Target, a nuclear transport factor 2 family protein from Actinomycetes: MFRMTQYPAPADVAVRFIKAWGSQDMDAVAGLLAEDVTFESPRMKVHGAESTLATLGEFSQVVTGIDVLAVLGDDRQAMIMYDMATGPFGTLRVVDHLIVENGKIKADSIVFDTYELRKAQEG

Starting binder, an 82-residue miniprotein: MKVSAEEVLRMDLDELRLLLFRVRRRLRRKAKAAGKPLNVPGIVFFEGEDGKAFAYLVDPKGNYRRVSLEEAKNAIIELLKQ

Modelled complex:
């Protein structure tokens, strides 16, 4: 093999990841995760691909649309901002910080305003 | 899958979330192999401020309703039969 090994840029991985997740294509999502991925969101923090897939797959069930607003990255990381339309919580503006190694997501840290989720938890 | 209704009723949220993921993955792969969209309810768990769990049931059209943990467990039991 004499071709240079090329991985997609972390920004491209981020877009693929968010679009696959938003369409509930969890096999595609699985292909983008490192086995030892660390995932953190306002809801929970988990380690490992299966736990991360379970967490992502669960919340994707209320997502009705994704609108990517911006993506920026370098050779090791990306930040992706998107509007996530949901049934019960309206539209949430979300940012993921992704660490990417060899085309696989090693860490995903998520920020969004939790007000609508907290309202639902109050009853 | 080899999970009984009695086992589901005893599960905590972490167990239910993992079971639901595995069941939905099986059903999604089965539907894809048959060339069909996945057509089963979505189930999303939450914990209320009182510490009691609840869920949303979501249909394929995006309609949703809040349900008790017991009803959510029953929905998982129905998925296991497929």
């Amino acid at each position: 093999m004499f071709r240079m090994t090329q991985y997609p840029a972390p920004a491209d991985v981020a877009v693929r990841f968010i679009k696959a997740w938003g369409s509930q294509d969890m096999d595609a999502v699985a292909g983008l995760l490192a086995e030892d991925v660390t995932f953190e969101s306002p809801r929970m923090k988990v380690h490992g691909a299966e736990s991360t897939l379970a967490t992502l797959g669960e919340f994707s069930q209320v997502v009705t649309g994704i609108d990517v607003l911006a993506v920026l990255g370098d050779d090791r990381q990306a930040m992706i901002m998107y509007d996530m339309a949901t049934g019960p919580f309206g539209t949430l503006r979300v940012v993921d910080h992704l660490i990417v190694e060899n085309g696989k997501i090693k860490a995903d840290s998520i920020v969004f305003d939790t007000y609508e989720l907290r309202k639902a938890q109050e009853g | 899958m080899k999970v009984s209704a009695e086992e589901v009723l005893r599960m905590d949220l972490d167990e239910l979330r993992l079971l639901l993921f595995r069941v939905r993955r099986r059903l999604r792969r089965k539907a894809k192999a048959a060339g069909k969209p996945l057509n089963v309810p979505g189930i999303v768990f939450f914990e209320g401020e009182d510490g009691k769990a609840f869920a949303y049931l979501v249909d394929p059209k995006g309609n949703y309703r809040r349900v008790s943990l017991e009803e959510a467990k029953n929905a998982i039991i129905e998925l296991l039969k497929q």

The site spanned a largely helical face of the target, from Asp27 through Glu50 to Val62, plus the Gly87–Phe89 loop and the C-terminal stretch around Gln121. The binder's second helix brought several arginines to the target's acidic residues and laid Phe21 against its Glu50, Leu53 and Ala54. The binder's first strand made backbone hydrogen bonds to the target's Arg43, Glu58, Gln61 and Gln121, while its Phe46, Tyr56 and Tyr64 met the loop. Nothing here was measured at the bench: every structure and binding effect was a computational prediction.

### Mutant 1: F21V/F45R

Taken together, F21V/F45R appeared to strongly disfavor predicted binding. In the binder's second helix, Val21 touched the target's Ala54 and Gly57 but no longer reached Glu50 or Leu53. On the first strand, Arg45 formed a salt bridge with the target's Glu58, while its backbone lost the hydrogen bond to the target's Arg43. Losing the ring's broad coverage may have hurt, though either mutation could have been responsible.

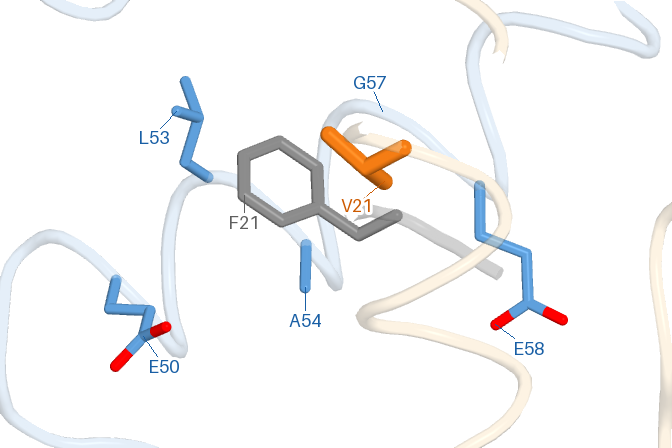
F21V beside the target's Glu50, Leu53, Ala54, Gly57 and Glu58, with the old side chain gray, the new one orange and target residues blue. Each close-up shows one of several predicted models, with close polar atoms joined by dashes; the text counts only contacts that most of the models share.

### Mutant 2: R28E/F45L

When R28E/F45L was introduced into the current lead, still the starting design, predicted binding was essentially unchanged. The binder's helix lost the salt bridges from positions 28 and 29 to the target's Asp27, but its Arg25 picked one up, which may have compensated. Leu45 kept the backbone hydrogen bonds Phe45 had made, as those need no particular side chain.

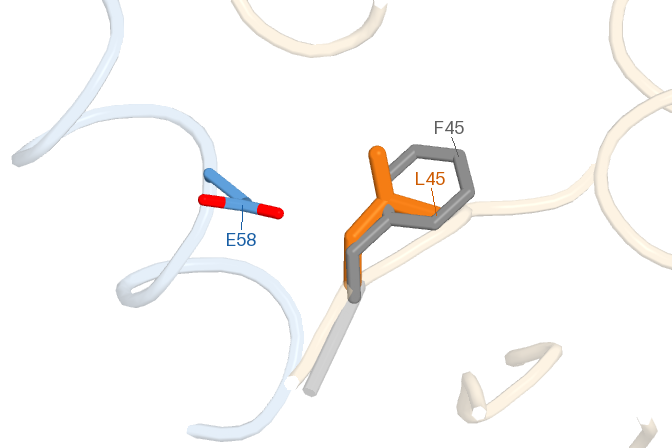
F45L shown with the target's Glu58.

### Mutant 3: R28N

Following R28N, the modelled complex showed about the same binding. Asn28 gave up the salt bridge to the target's Asp27 and only grazed its Gln24. The binder's Arg25 again paired with Asp27, and its Lys32 found the target's Asp25, suggesting that neighboring basic residues could cover for Arg28.

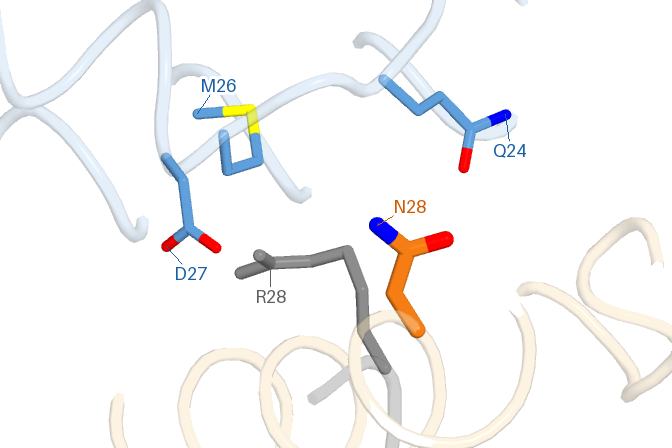
R28N near the target's Gln24, Met26 and Asp27.

### Mutant 4: F46M/E49I

For F46M/E49I, binding was expected to rise, and this mutant became the current lead. Met46 lay against the target's Phe89, as the phenylalanine had. In the binder loop after the first strand, Glu49 had sat close to the target's Glu122, two negative charges side by side. Ile49 removed that pairing while keeping the backbone hydrogen bond to Gln121 and the packing against Gln121 and Glu122. Relief of repulsion was a plausible explanation, although neither mutation was tested alone.

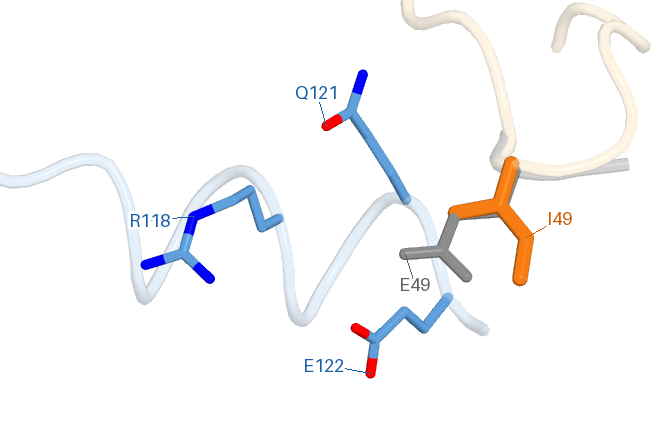
E49I with the target's Arg118, Gln121 and Glu122.

### Mutant 5: F21I/V44R/R66L

The F21I/V44R/R66L variant was predicted to associate far less readily than the current lead. No reliable bound arrangement emerged, so its new contacts could not be read. Previously, the binder's Phe21 had covered the target's helix, Val44 had nestled against the target's Glu58, Gln61 and Val62, and Arg66 had hydrogen-bonded to the backbone of its Ala120. A long, charged arginine might fit poorly in the valine's place, but the blame could not be divided.

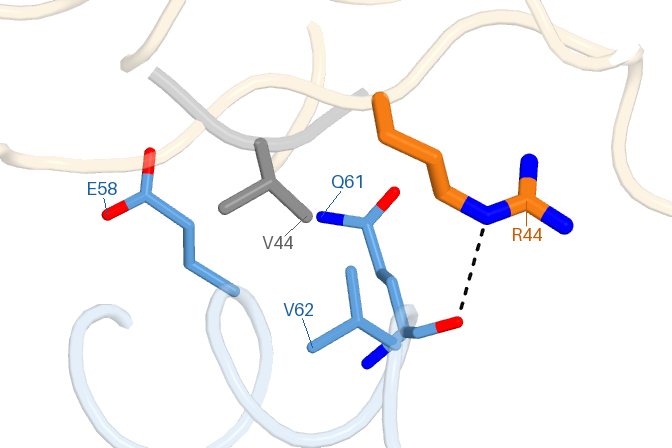
V44R shown with the target's Glu58, Gln61 and Val62.

### Mutant 6: M46L

The likely effect of M46L was that predicted binding got neither stronger nor weaker. Leucine took over methionine's contact with the target's Phe89, so either medium-sized hydrophobic side chain seemed adequate at this strand position. The current lead kept Met46.

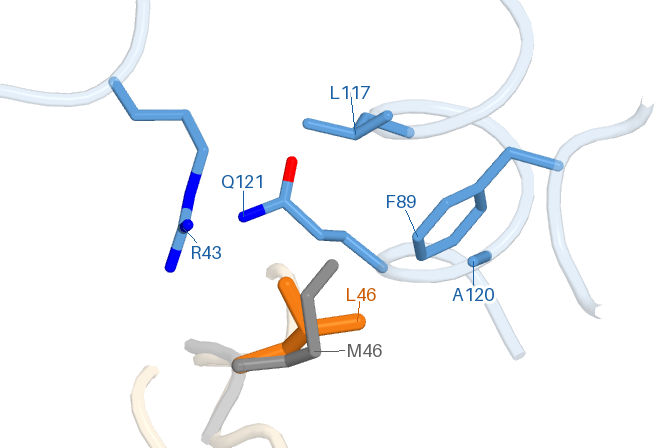
M46L among the target's Arg43, Phe89, Leu117, Ala120 and Gln121.

### Mutant 7: R22Y/R25H

As a pair, R22Y/R25H appeared binding-neutral in the prediction. On the binder's helix, Tyr22 replaced a salt bridge to the target's Glu50 with a hydrogen bond and packing against the same residue. Arg25 had only brushed Glu50 in the current lead, and His25 hydrogen-bonded to the target's Asp27 instead. Hydrogen-bond donors could apparently stand in for full positive charges here.

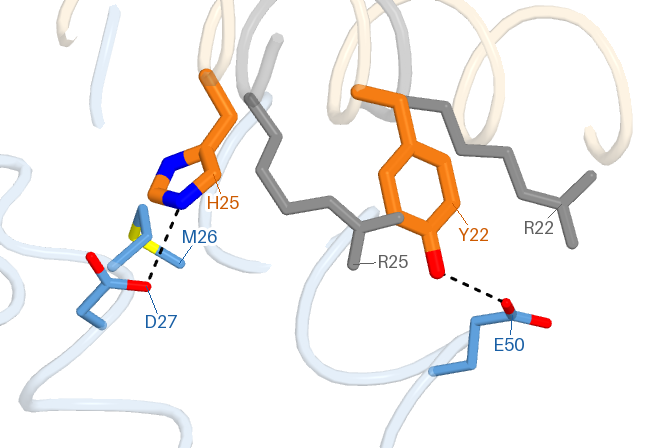
R22Y/R25H facing the target's Met26, Asp27 and Glu50.

### Mutant 8: F21R/Y56M/R66Y

When F21R/Y56M/R66Y was added to the current lead, modelled binding weakened. Arg21 still lay along the target's Leu53 and Ala54 and formed a salt bridge with its Glu50, but the binder's Arg22 lost its own bridge to that residue. Met56 retained contact with the target's Pro88 and Phe89, whereas Tyr66 lost the backbone hydrogen bond to Ala120 and hardly reached it. Exchanging one salt bridge for another probably offered little to offset that loss and the removal of the rings at 21 and 56.

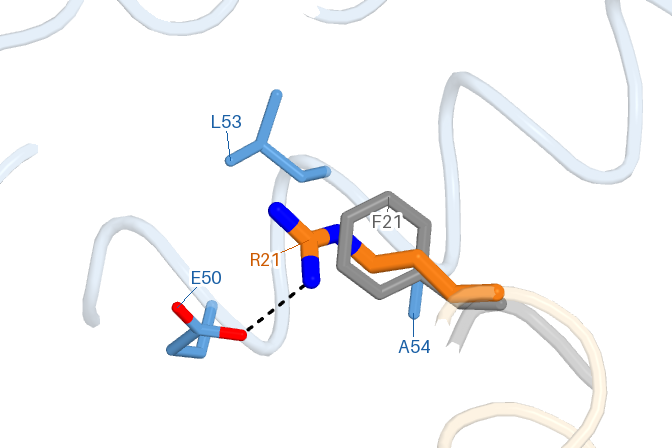
F21R beside the target's Glu50, Leu53 and Ala54.

### Mutant 9: Y56F

Following Y56F, predicted binding was about the same. On the binder's second strand, Phe56 kept the tyrosine's packing against the target's Pro88 and Phe89 and also touched Ala120. The hydroxyl therefore seemed dispensable, though Tyr56 stayed in the current lead.

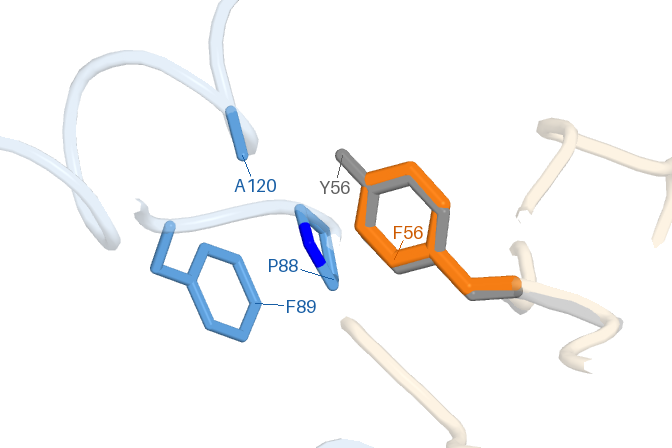
Y56F with the target's Pro88, Phe89 and Ala120.

### Mutant 10: F45M

For F45M, the model expected binding to rise, and the mutation was carried forward. Phe45 had contributed backbone hydrogen bonds to the target's Arg43 and Glu58. Met45 kept only the latter, but it also packed against Glu58. Nearby, the binder's Met46 gained contact with the target's Leu117, and its Phe54 with Ala120. A flexible, unbranched and uncharged side chain may have let the sheet settle more closely against the target.

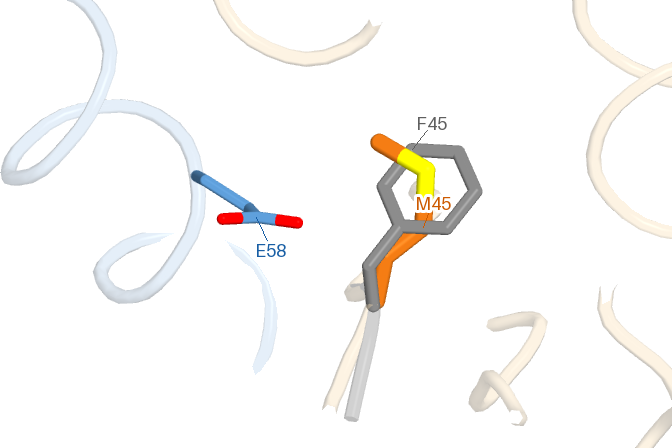
F45M next to the target's Glu58.

### Mutant 11: R17E/R25Q

The R17E/R25Q variant was predicted to associate about as readily as the current lead. Glu17 turned a salt bridge with the target's Glu58 into a like-charge pairing, yet it gained a hydrogen bond to Thr55 and packing against the target's Ala54 and Thr55. Gln25 swapped a bridge to the target's Glu50 for a hydrogen bond to Asp27. The new contacts on this helix may have balanced the lost charge pairs.

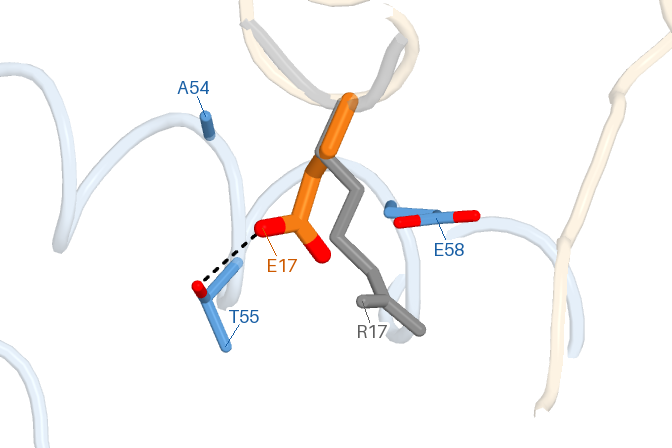
R17E near the target's Ala54, Thr55 and Glu58.

### Mutant 12: Y56Q

The predicted effect of Y56Q was weaker binding. Tyrosine had rested against the target's Pro88 and Phe89, while glutamine merely skimmed Pro88. Since phenylalanine had been tolerated, the likely cause was the loss of a broad nonpolar surface, which suits proline and phenylalanine rings better than an amide does.

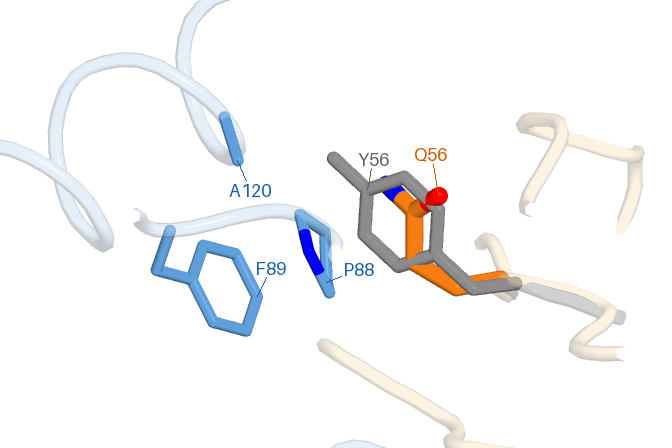
Y56Q with the target's Pro88, Phe89 and Ala120.

### Mutant 13: R25F/I49S/V58M

Taken together, R25F/I49S/V58M appeared to disfavor computed binding. Phe25 traded a salt bridge with the target's Glu50 for packing against Met26 and Asp27. Ser49 added hydrogen bonds to the target's Gln121 and Glu122 but lost isoleucine's packing there. On the binder's second strand, Met58 rested against the target's Val62 and Pro88, where valine had made little contact, and the binder's Tyr64 lost its hydrogen bond to the target's Gly87. Exposed hydrogen bonds compete with water and may not have repaid the lost packing, but no single cause was isolated.

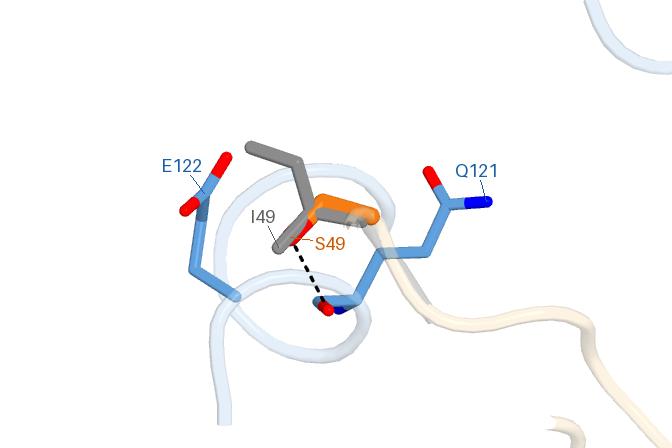
I49S beside the target's Gln121 and Glu122.

### Mutant 14: F21Y/I43V/F54W

When F21Y/I43V/F54W was introduced, predicted binding improved, making this the current lead. Tyr21 covered the target's Glu50, Leu53 and Ala54 as before, Val43 kept the backbone hydrogen bond to Gln61, and Trp54 on the second strand kept the packing against Ala120 and Gln121. Elsewhere, the binder's Arg25 lost its salt bridge and its Glu47 lost a backbone bond to Gln121. The contacts did not explain the gain, although larger rings could have covered the same partners more fully.

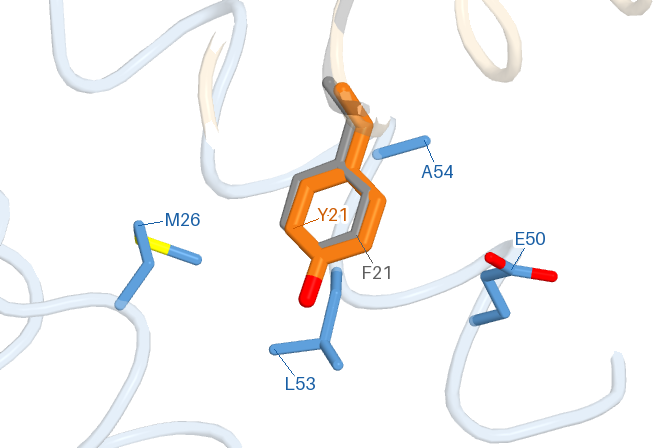
F21Y with the target's Met26, Glu50, Leu53 and Ala54.

### Mutant 15: D50R/R66L

Following D50R/R66L, the modelled complex showed severely impaired binding, and the binder shifted position. The binder's loop residue Asp50 had hydrogen-bonded to the target's Gln121, but Arg50 found no stable partner. On the third strand, Leu66 touched the target's Ala120 but had no side-chain donor for its backbone. The binder's Val43 also lost its bond to the target's Gln61, suggesting that these polar contacts had helped position the whole sheet.

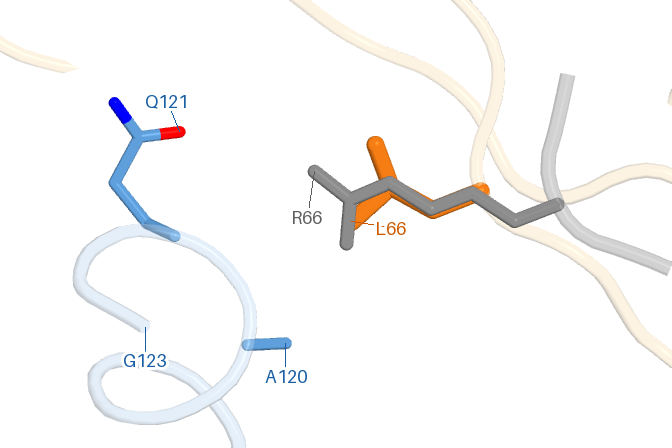
R66L near the target's Ala120, Gln121 and Gly123.

### Mutant 16: M46W/Y64T

For M46W/Y64T, binding was expected to fall. Trp46 added the target's Arg43 and Phe59 to methionine's contacts with Phe89 and Leu117. On the third strand, however, Thr64 lost tyrosine's hydrogen bond to the target's Gly87 backbone and its packing against Gly87 and Pro88. The binder's Arg66 also let go of the target's Ala120. Threonine was probably too short to hold the loop, though crowding by tryptophan could not be excluded.

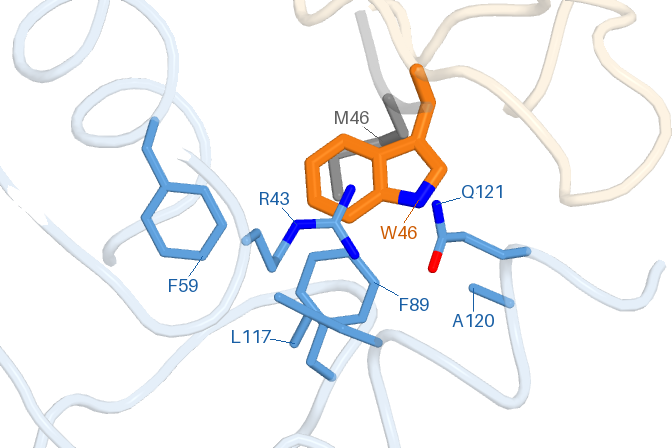
M46W among the target's Arg43, Phe59, Phe89, Leu117, Ala120 and Gln121.

### Mutant 17: V43R

The V43R variant was predicted to associate much less readily than the current lead. The binder's Val43, like isoleucine before it, had made a backbone hydrogen bond to the target's Gln61. The arginine lost that bond and made only glancing contact with the target's Glu58 and Gln61. Valine and isoleucine are beta-branched and favor strand geometry, so they may have held the backbone where the bond could form.

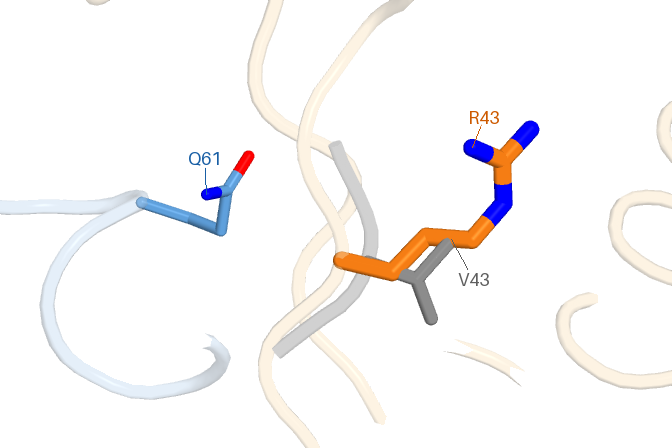
V43R shown with the target's Gln61.

### The final design

Mutant 14 was the best overall, with a confidently modelled interface and far better predicted binding than the start. It carried F21Y/I43V/F45M/F46M/E49I/F54W.

Final sequence: MKVSAEEVLRMDLDELRLLLYRVRRRLRRKAKAAGKPLNVPGVVMMEGIDGKAWAYLVDPKGNYRRVSLEEAKNAIIELLKQ

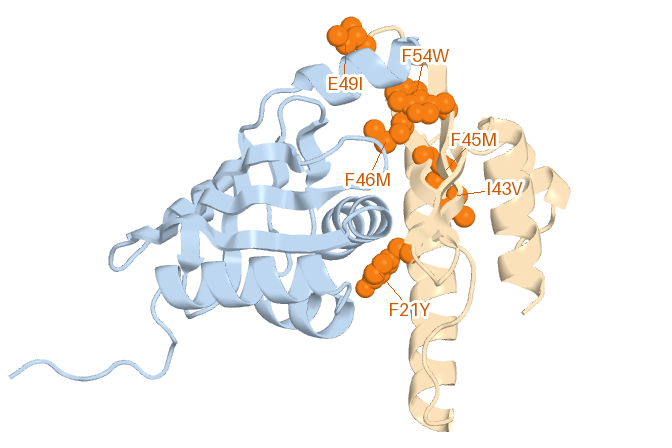
The whole final complex, with the target pale blue, the binder pale orange and side chains that differ from the start as orange spheres.

### What the target wanted

The predictions favored a binder strand held against the target's Glu58–Val62 stretch, with valine or isoleucine at binder position 43, valine retained at 44 and methionine at 45. They favored methionine or leucine at 46 and an aromatic ring at 56, both facing the target's Phe89. Arginine at 43 and glutamine at 56 were the clearest things to avoid, since each was tested alone.

With evidence only from combined mutations, the predictions also favored an aromatic at binder position 21, isoleucine over glutamate or serine at 49, and a large ring at 54. The better designs kept the binder's Asp50, Tyr64 and Arg66, which hydrogen-bonded to the target's Gln121, Gly87 and Ala120. Every mutant replacing one of those lost predicted binding, as did those with arginine at 44 or 45. The helix arginines at 17, 22, 25 and 28 were more forgiving: polar replacements were tolerated there, and a new salt bridge elsewhere was no guarantee of a predicted gain.